Biochemist: The target is the tail terminator from unclassified Caudoviricetes, possibly one domain of it: MATNWAQAAQELSKLIEDNTKYEADVQPSNLNIPGFWVTPVSRDFDTLDGESSLVTFEVFGVVSPAPGVMDVLTELSDMQDALRELGDTLPQLHGIAQFAEIYQVALDSKNPDGLPGIKTTITLEVD

The starting nanobody, numbered sequentially rather than by an antibody scheme, is: EVQLVESGGGLVQPGGSLRLSCAASGGTSSINITGWFRQAPGKEREFVAAISTSIGFTAYADSVKGRFTISADNSKNTAYLQMNSLKPEDTAVYYCAKAQTIGKYDWGQGTLVTVSS

This is the structural model for those sequences.
């Protein structure tokens, strides 16, 4: 049975790819780096009129550490700006909150230290 | 093009403190990422600390964690490196760098820090 949030995650991934220079994916194994991982963790609530739902996702912008700290910070800053611009231009996005913390994002078990990433929560309205 | 001027270096005894400044002028950049690097005699340049006020993050080399603090004043286009509990191993020329884009930095001229009895 298809769920509303699974469709919303794919829609958010497409919005990111269509409106930024970055790739996005819900499946961490498919994600090219740098890219946005739309995580499976979300919170749903309906609007007061019941005609749509607001789905909030955690989205991690993930980069390679290989070029060094300054390049990591520069790319994460570019990714953060891209999502902020997305929220400014797309009416279906009801909120973008960005966290002032760099995470080690584990995309698979073969990279136990994870990759540097920055978290943004994005709220998407779905019909 | 951005010009970077470091200041605040000098001679200090072990256990002492210094505060380095990196003043930026000229050029424009939406990216506010500044780093400090150091080069000791006969060694390769190594990363010390970096700050991004746009993503609200600081990073430090393991050798300086807990002793050095990086900060920035965006209204003055200046980054600071507060260096406490200095050791002879911290003796180096300290350089600031400011990112233009990935892999492209502007560098200052350097300021010498000597930690010696």
């Amino acid at each position: 049975m298809a769920t509303n949030w699974a469709q919303a995650a794919q829609e958010l991934s497409k919005l990111i790819e269509d409106n930024t220079k970055y790739e996005a994916d819900v499946q961490p194994s498919n994600l090219n780096i740098p890219g946005f991982w739309v995580t499976p963790v979300s919170r749903d609530f309906d609007t007061l009129d019941g005609e749509s739902s607001l789905v909030t996702f955690e989205v991690f912008g993930v980069v390679s550490p290989a070029p060094g700290v300054m390049d990591v910070l520069t790319e994460l800053s570019d990714m953060q700006d891209a999502l902020r611009e997305l929220g400014d231009t797309l009416p279906q996005l009801h909120g973008i909150a960005q966290f002032a913390e760099i995470y080690q994002v584990a995309l698979d078990s073969k990279n136990p230290d994870g990759l540097p990433g920055i978290k943004t929560t994005i709220t998407l309205e779905v019909d | 093009e951005v010009q970077l001027v470091e200041s605040g270096g000098g001679l200090v005894q072990p256990g002492g403190s210094l505060r380095l400044s990196c003043a930026a002028s000229g050029g424009t950049s939406s990216i506010n990422i500044t780093g400090w690097f150091r080069q000791a005699p006969g060694k390769e340049r190594e990363f010390v600390a970096a700050i991004s006020t746009s993503i609200g993050f600081t990073a430090y080399a393991d050798s300086v964690k807990g002793r050095f603090t990086i900060s920035a004043d965006n209204s003055k286009n200046t980054a600071y490196l507060q260096m406490n509990s200095l050791k002879p191993e911290d003796t180096a020329v300290y350089y600031c760098a400011k990112a233009q884009t990935i892999g492209k930095y502007d560098w200052g001229q350097g300021t010498l820090v000597t930690v010696s009895s």

Structural biologist: All structures and binding outcomes here are computed, not measured.

Biochemist: What happens with binder swaps I33Q and G35R, both in CDR1?

Structural biologist: I33 packs against target M70, L73 and T74, while G35 grazes M70. Predicted affinity decreases sharply, and no reliable pose emerges. Polar side chains probably suit this largely hydrophobic patch poorly.

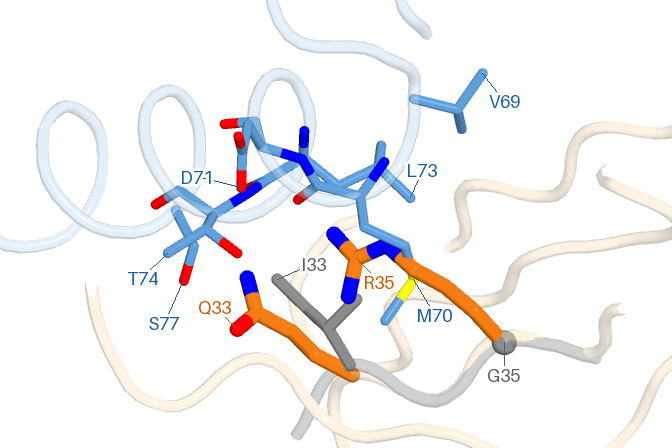
I33Q and G35R overlaid on the starting pose near target M70, L73 and T74, with old side chains gray, new ones orange and target residues blue. Here and below, any dashes link polar atoms that lie close in one sampled model; the text follows the consensus of the predictions, so the two can differ.

Biochemist: And T34S with F57V?

Structural biologist: T34 skims target M70, and F57, in CDR2, rests on target L73 and I102. The modelled interface improves, making this our template, the design that further swaps build on. V57 meets target A100 and I102, and binder S52 gains a hydrogen bond to target S77. The smaller valine may let CDR2 settle, though either swap could contribute.

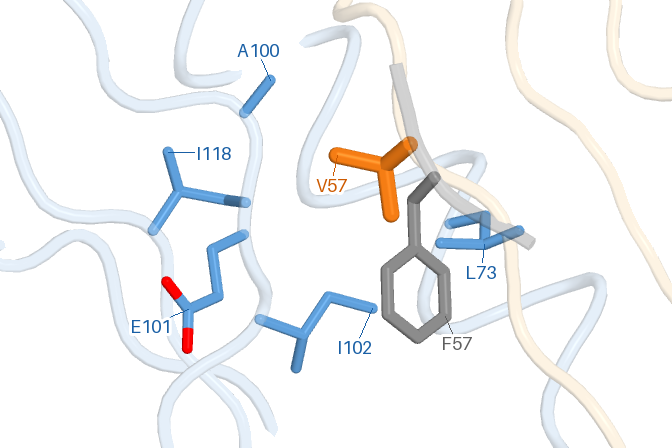
F57V beside target L73, A100 and I102.

Biochemist: How about S52A with Y105G?

Structural biologist: S52 makes that bond to target S77, while Y105, in CDR3, lies against target M70 and hydrogen-bonds to D71. The variant is predicted to bind much worse and has no dependable pose. Losing two hydroxyls and an aromatic ring plausibly removes too much grip.

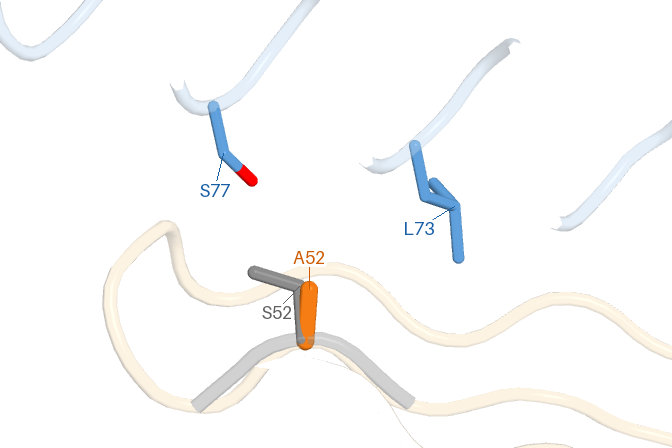
S52A on the template's pose, near target L73 and S77.

Biochemist: What about I33H with A97F?

Structural biologist: I33 covers target M70, L73 and T74, and A97, in CDR3, brushes M70. The modelled interface deteriorates severely, leaving placement uncertain. Two rigid rings may overcrowd the methionine.

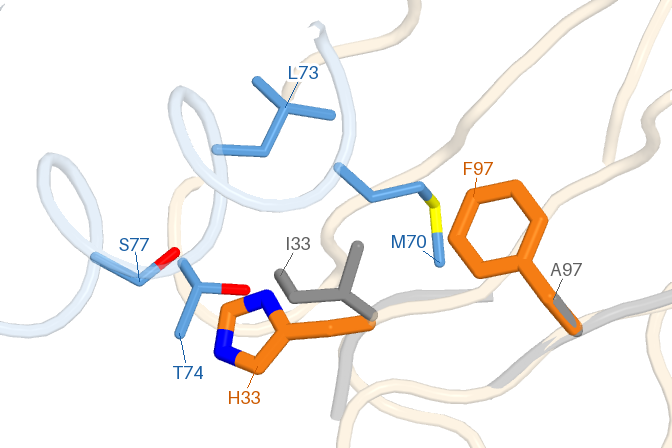
I33H and A97F on the template's pose, around target M70, L73 and T74.

Biochemist: Suppose we take S34R and G35N?

Structural biologist: Both original residues only graze target M70. This pair is predicted to weaken binding greatly, with no trustworthy pose. Light contact need not mean spare room.

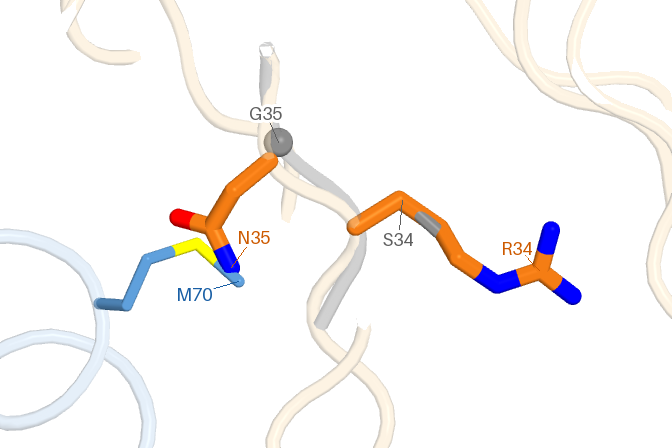
G35N and S34R on the template's pose, by target M70.

Biochemist: And A50R, S52L and Y105R together?

Structural biologist: A50, in CDR2, skims target V69, M70 and L73. S52 bonds to target S77, and Y105 holds target M70 and D71. Predicted affinity decreases steeply, without a settled pose. Burying arginine among hydrophobic residues is one likely cost, and losing the tyrosine another.

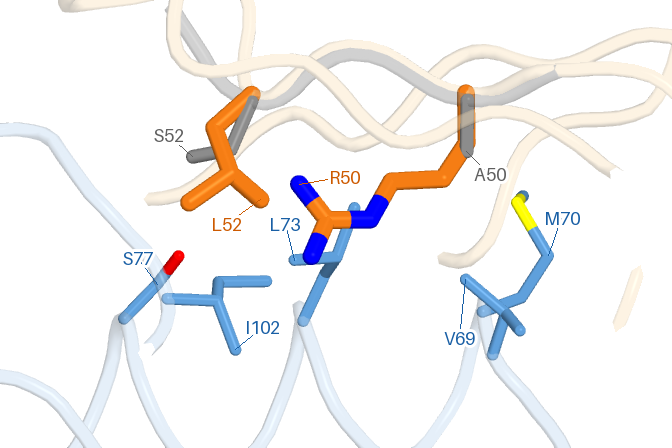
A50R and S52L on the template's pose, near target V69, M70, L73 and S77.

Biochemist: What comes of V57Y with G103D?

Structural biologist: V57 contacts target A100 and I102, and the backbone of G103, in CDR3, hydrogen-bonds to target D71. The variant is predicted to bind worse. Y57 trades target A100 for L73, and S52 loses its bond. D103 keeps the backbone bond but brings negative charge close to target D71, probably causing repulsion.

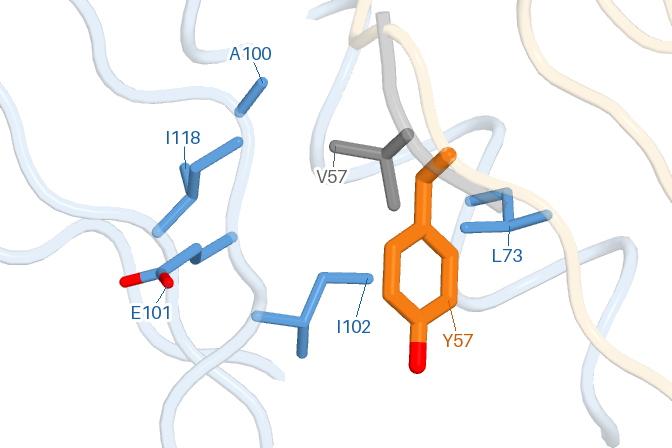
V57Y among target L73, A100 and I102.

Biochemist: How does I55K with G103Y fare?

Structural biologist: I55, in CDR2, nestles against target L76, S77, Q80 and I118, while G103 bonds to target D71. Predicted affinity decreases heavily, and no convincing pose remains. Lysine may bury a charge, and tyrosine may crowd CDR3.

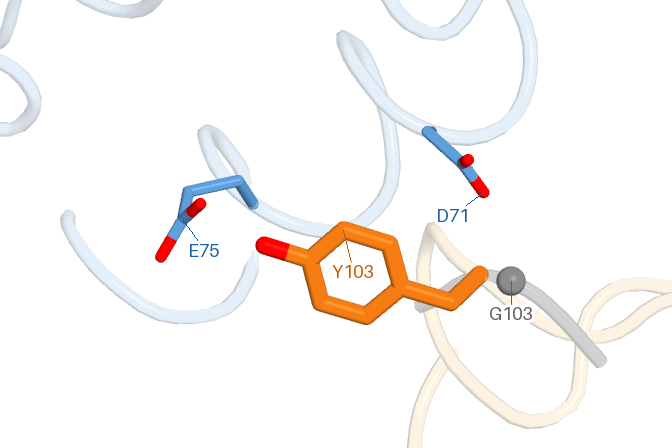
G103Y on the template's pose, near target D71 and E75.

Biochemist: And I51M, I55S and G103R?

Structural biologist: I51, in CDR2, brushes target L73, I55 occupies the patch around target L76, and G103 bonds to target D71. These swaps are predicted to weaken binding drastically, leaving the pose unresolved. Serine probably underfills the patch, and any attraction between arginine and target D71 seems insufficient.

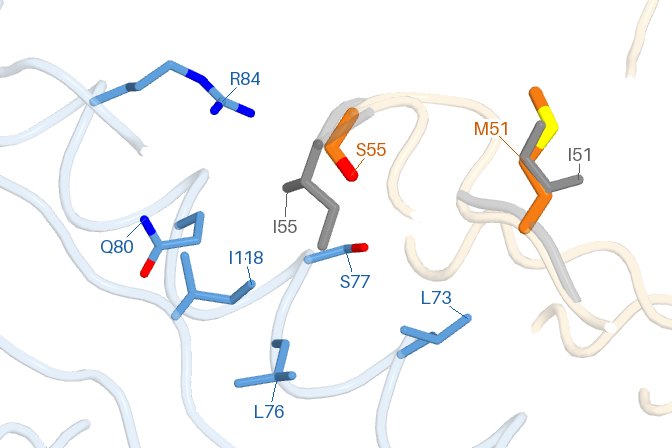
I55S and I51M on the template's pose, near target L73, L76, Q80 and I118.

Biochemist: What about T101R and I102V in the binder's CDR3?

Structural biologist: T101 skims target T74, and binder I102 leans on target D71, T74 and E75. Predicted affinity increases, and both swaps join the template. The contacts are unchanged, so they don't explain the gain. Arginine might complement this acidic surface, but it forms no salt bridge.

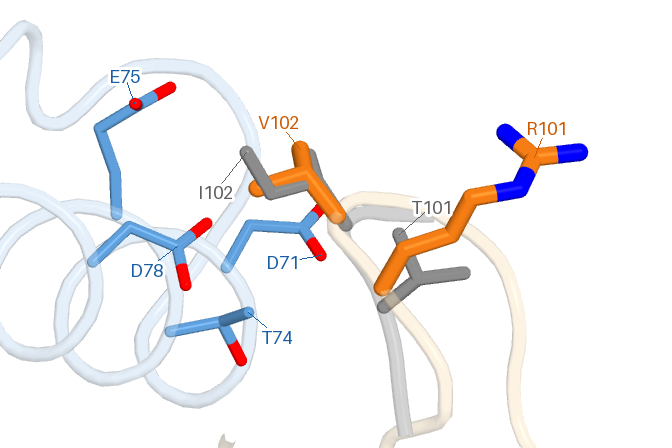
I102V and T101R facing target D71, T74, E75 and D78.

Biochemist: Then G35Y with A97Y?

Structural biologist: Each original residue lightly touches target M70. The modelled interface deteriorates badly, with no credible pose. Again, two rings probably exceed the space there.

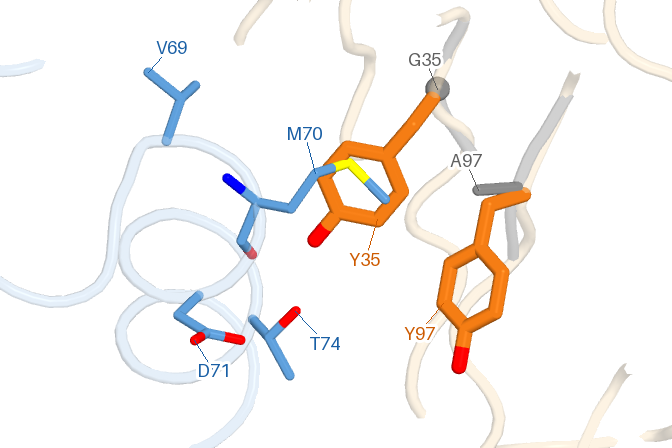
G35Y and A97Y on the template's pose, around target V69, M70 and D71.

Biochemist: How about G35S with I55L?

Structural biologist: G35 grazes target M70. In this template, I55 contacts target S77, Q80, Q98 and I118, with a backbone hydrogen bond to Q98. The variant is predicted to bind far worse. S35 presses on target M70, L55 adds target L73 and L76 but loses Q98, and S52's bond disappears. Every variant replacing G35 so far fares badly, which casts suspicion on the serine.

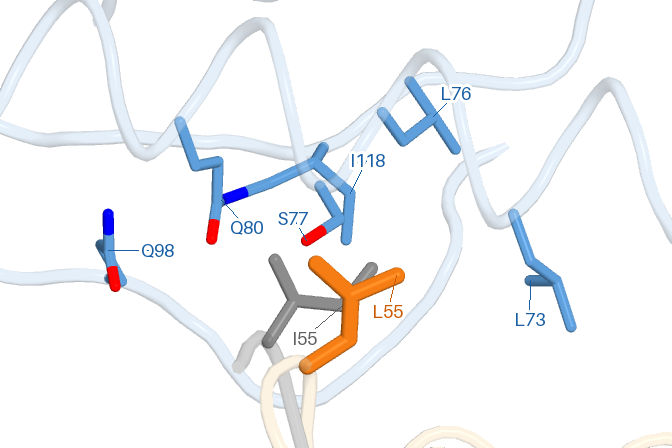
I55L among target L73, L76, S77, Q80, Q98 and I118.

Biochemist: And S30Q with G35L?

Structural biologist: S30, in CDR1, just reaches target D81, and G35 borders target M70. Predicted affinity decreases dramatically, and placement becomes unreliable. Even a hydrophobic residue seems unwelcome at 35, suggesting a size problem, though that position never changes alone.

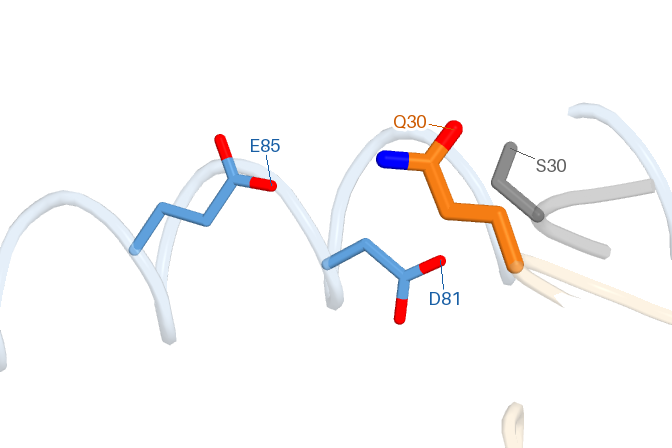
S30Q on the template's pose, near target D81 and E85.

Biochemist: What do S34I and S52L do?

Structural biologist: S34 brushes target M70, and S52 hydrogen-bonds to target S77. Together they are predicted to weaken binding. I34 remains marginal, and L52 packs on target S77 without bonding. Binder S54 also loses its bond to that serine, and I55 leaves target S77 and I118, so leucine may push CDR2 away.

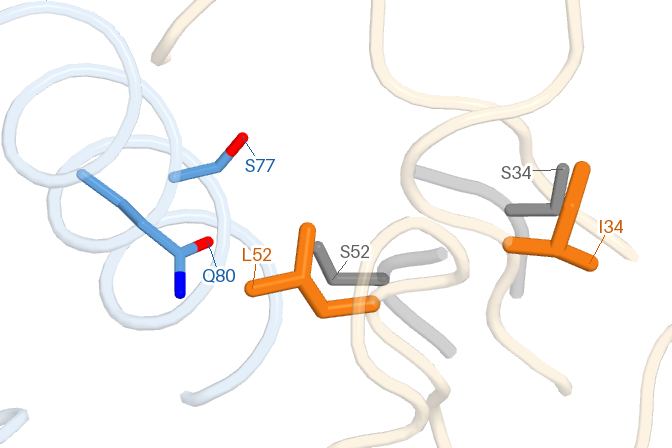
S52L and S34I, with target S77 and Q80.

Biochemist: And G56F, V102I and Y105F?

Structural biologist: G56, in CDR2, skims target A100, and V102 lies on target D71, T74 and E75. Y105 covers target M70 and bonds to D71's side chain and backbone. The modelled interface deteriorates. Positions 56 and 102 gain nothing, while F105 still packs but lacks the hydroxyl for those bonds, a likely cost. S54's bond and I55's contact with target I118 also vanish.

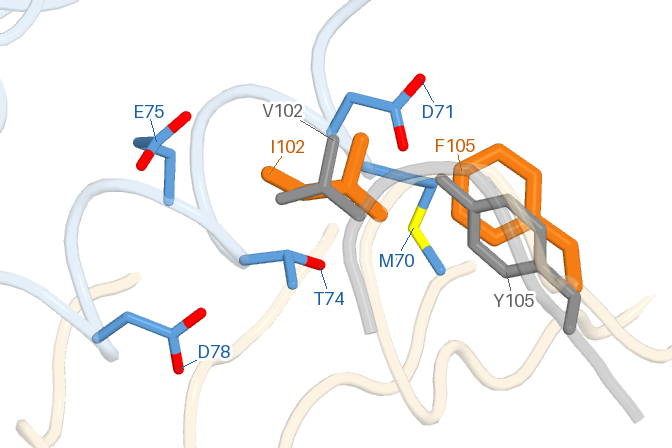
V102I and Y105F against target M70, D71, T74 and E75.

Biochemist: What about V57Y, A97V and V102K?

Structural biologist: V57 touches target L73, A100 and I102, A97 grazes target M70, and V102 spans target D71, T74 and E75. This combination is predicted to bind worse. K102 forms a salt bridge with target E75 but abandons D71 and T74. V97 packs on target M70, Y57 loses target A100, and the S52 and G103 bonds break. The new contacts apparently cannot repay those losses.

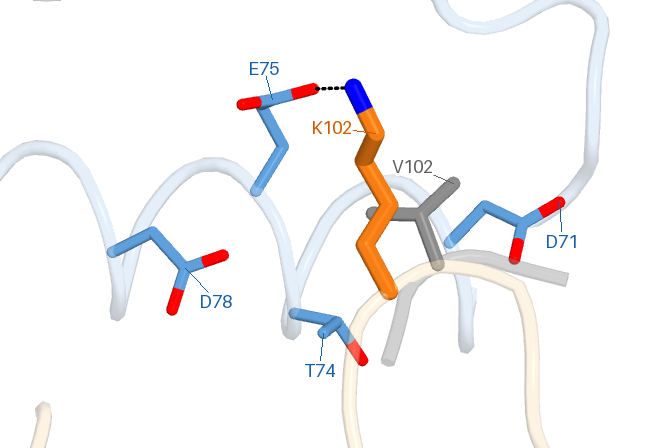
V102K near target D71, T74, E75 and D78.

Biochemist: How about I31R, I55L and T58A?

Structural biologist: I31, in CDR1, rests on target T74 and D78. I55 contacts target S77, Q80, Q98 and I118, and its CDR2 neighbor T58 has no lasting contact. The trio is predicted to strengthen binding and enters the template. R31 forms a salt bridge with target D78, and L55 adds target L73 and L76 while keeping the backbone bond to Q98. Both plausibly help, while A58 stays clear. S52's bond is lost, so it appears dispensable, and G35S looks more responsible for the earlier decline with I55L.

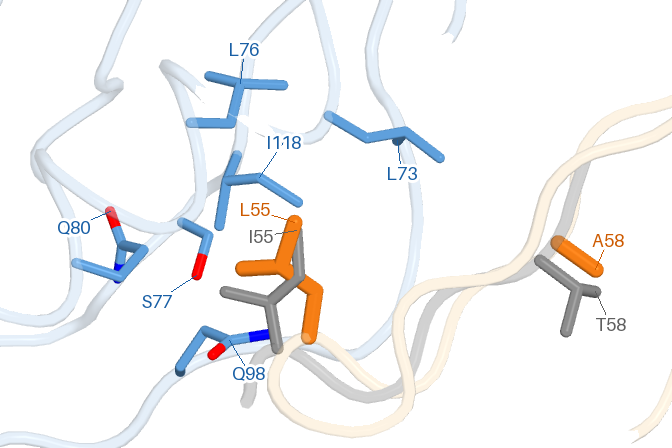
I55L and T58A, with target L73, L76, Q80, Q98 and I118.

Biochemist: And G56L with R101G?

Structural biologist: G56 brushes target A100, and R101 skims target T74. Predicted affinity decreases. L56 now packs on target A100 and G101 stays peripheral, so contacts don't explain the drop. Lost positive charge or altered loop flexibility might.

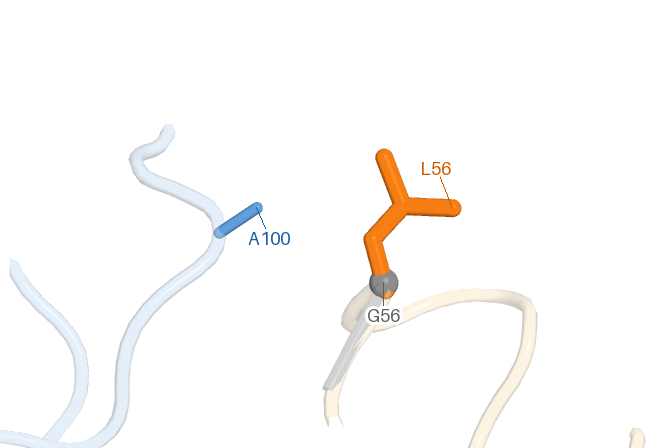
G56L beside target A100.

Biochemist: Which design comes out best overall?

Structural biologist: The template carrying I31R, T34S, I55L, F57V, T58A, T101R and I102V. It is predicted to bind far better than the start, with moderate confidence in its interface.

Its sequence is: EVQLVESGGGLVQPGGSLRLSCAASGGTSSRNISGWFRQAPGKEREFVAAISTSLGVAAYADSVKGRFTISADNSKNTAYLQMNSLKPEDTAVYYCAKAQRVGKYDWGQGTLVTVSS

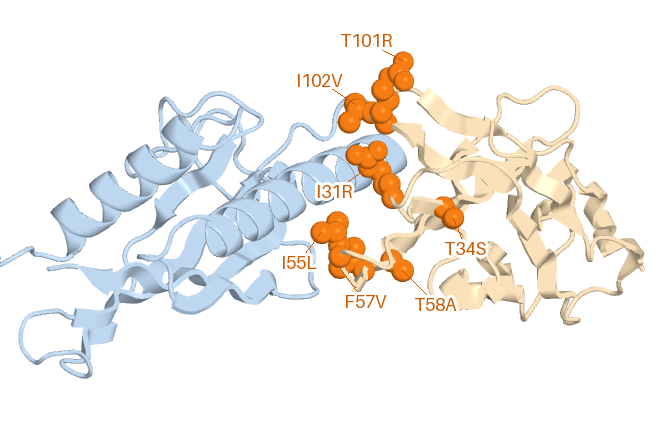
The final complex, with target pale blue, binder pale orange and changed side chains as orange spheres.

Biochemist: So what does this target want from a binder?

Structural biologist: The predictions favor hydrophobic cover for target V69, M70 and L73, supplied by binder I33, A50 and framework residues F37 and F47. They also favor leucine at 55 against target L76 and I118, and compact valine at 57 against target A100 and I102.

Along the acidic helix, the preferred binder has R31 pairing with target D78, V102 packing on target T74 and E75, and both Y105 and G103's backbone bonding to target D71. Binder S54 bonds to target S77.

Since the swaps come in groups, individual effects remain inferences. Still, the predictions favor keeping glycine at binder positions 35, 56 and 103, and avoiding bulk at 50, 52 and 97, polar replacements at 33 and 55, and negative charge beside target D71.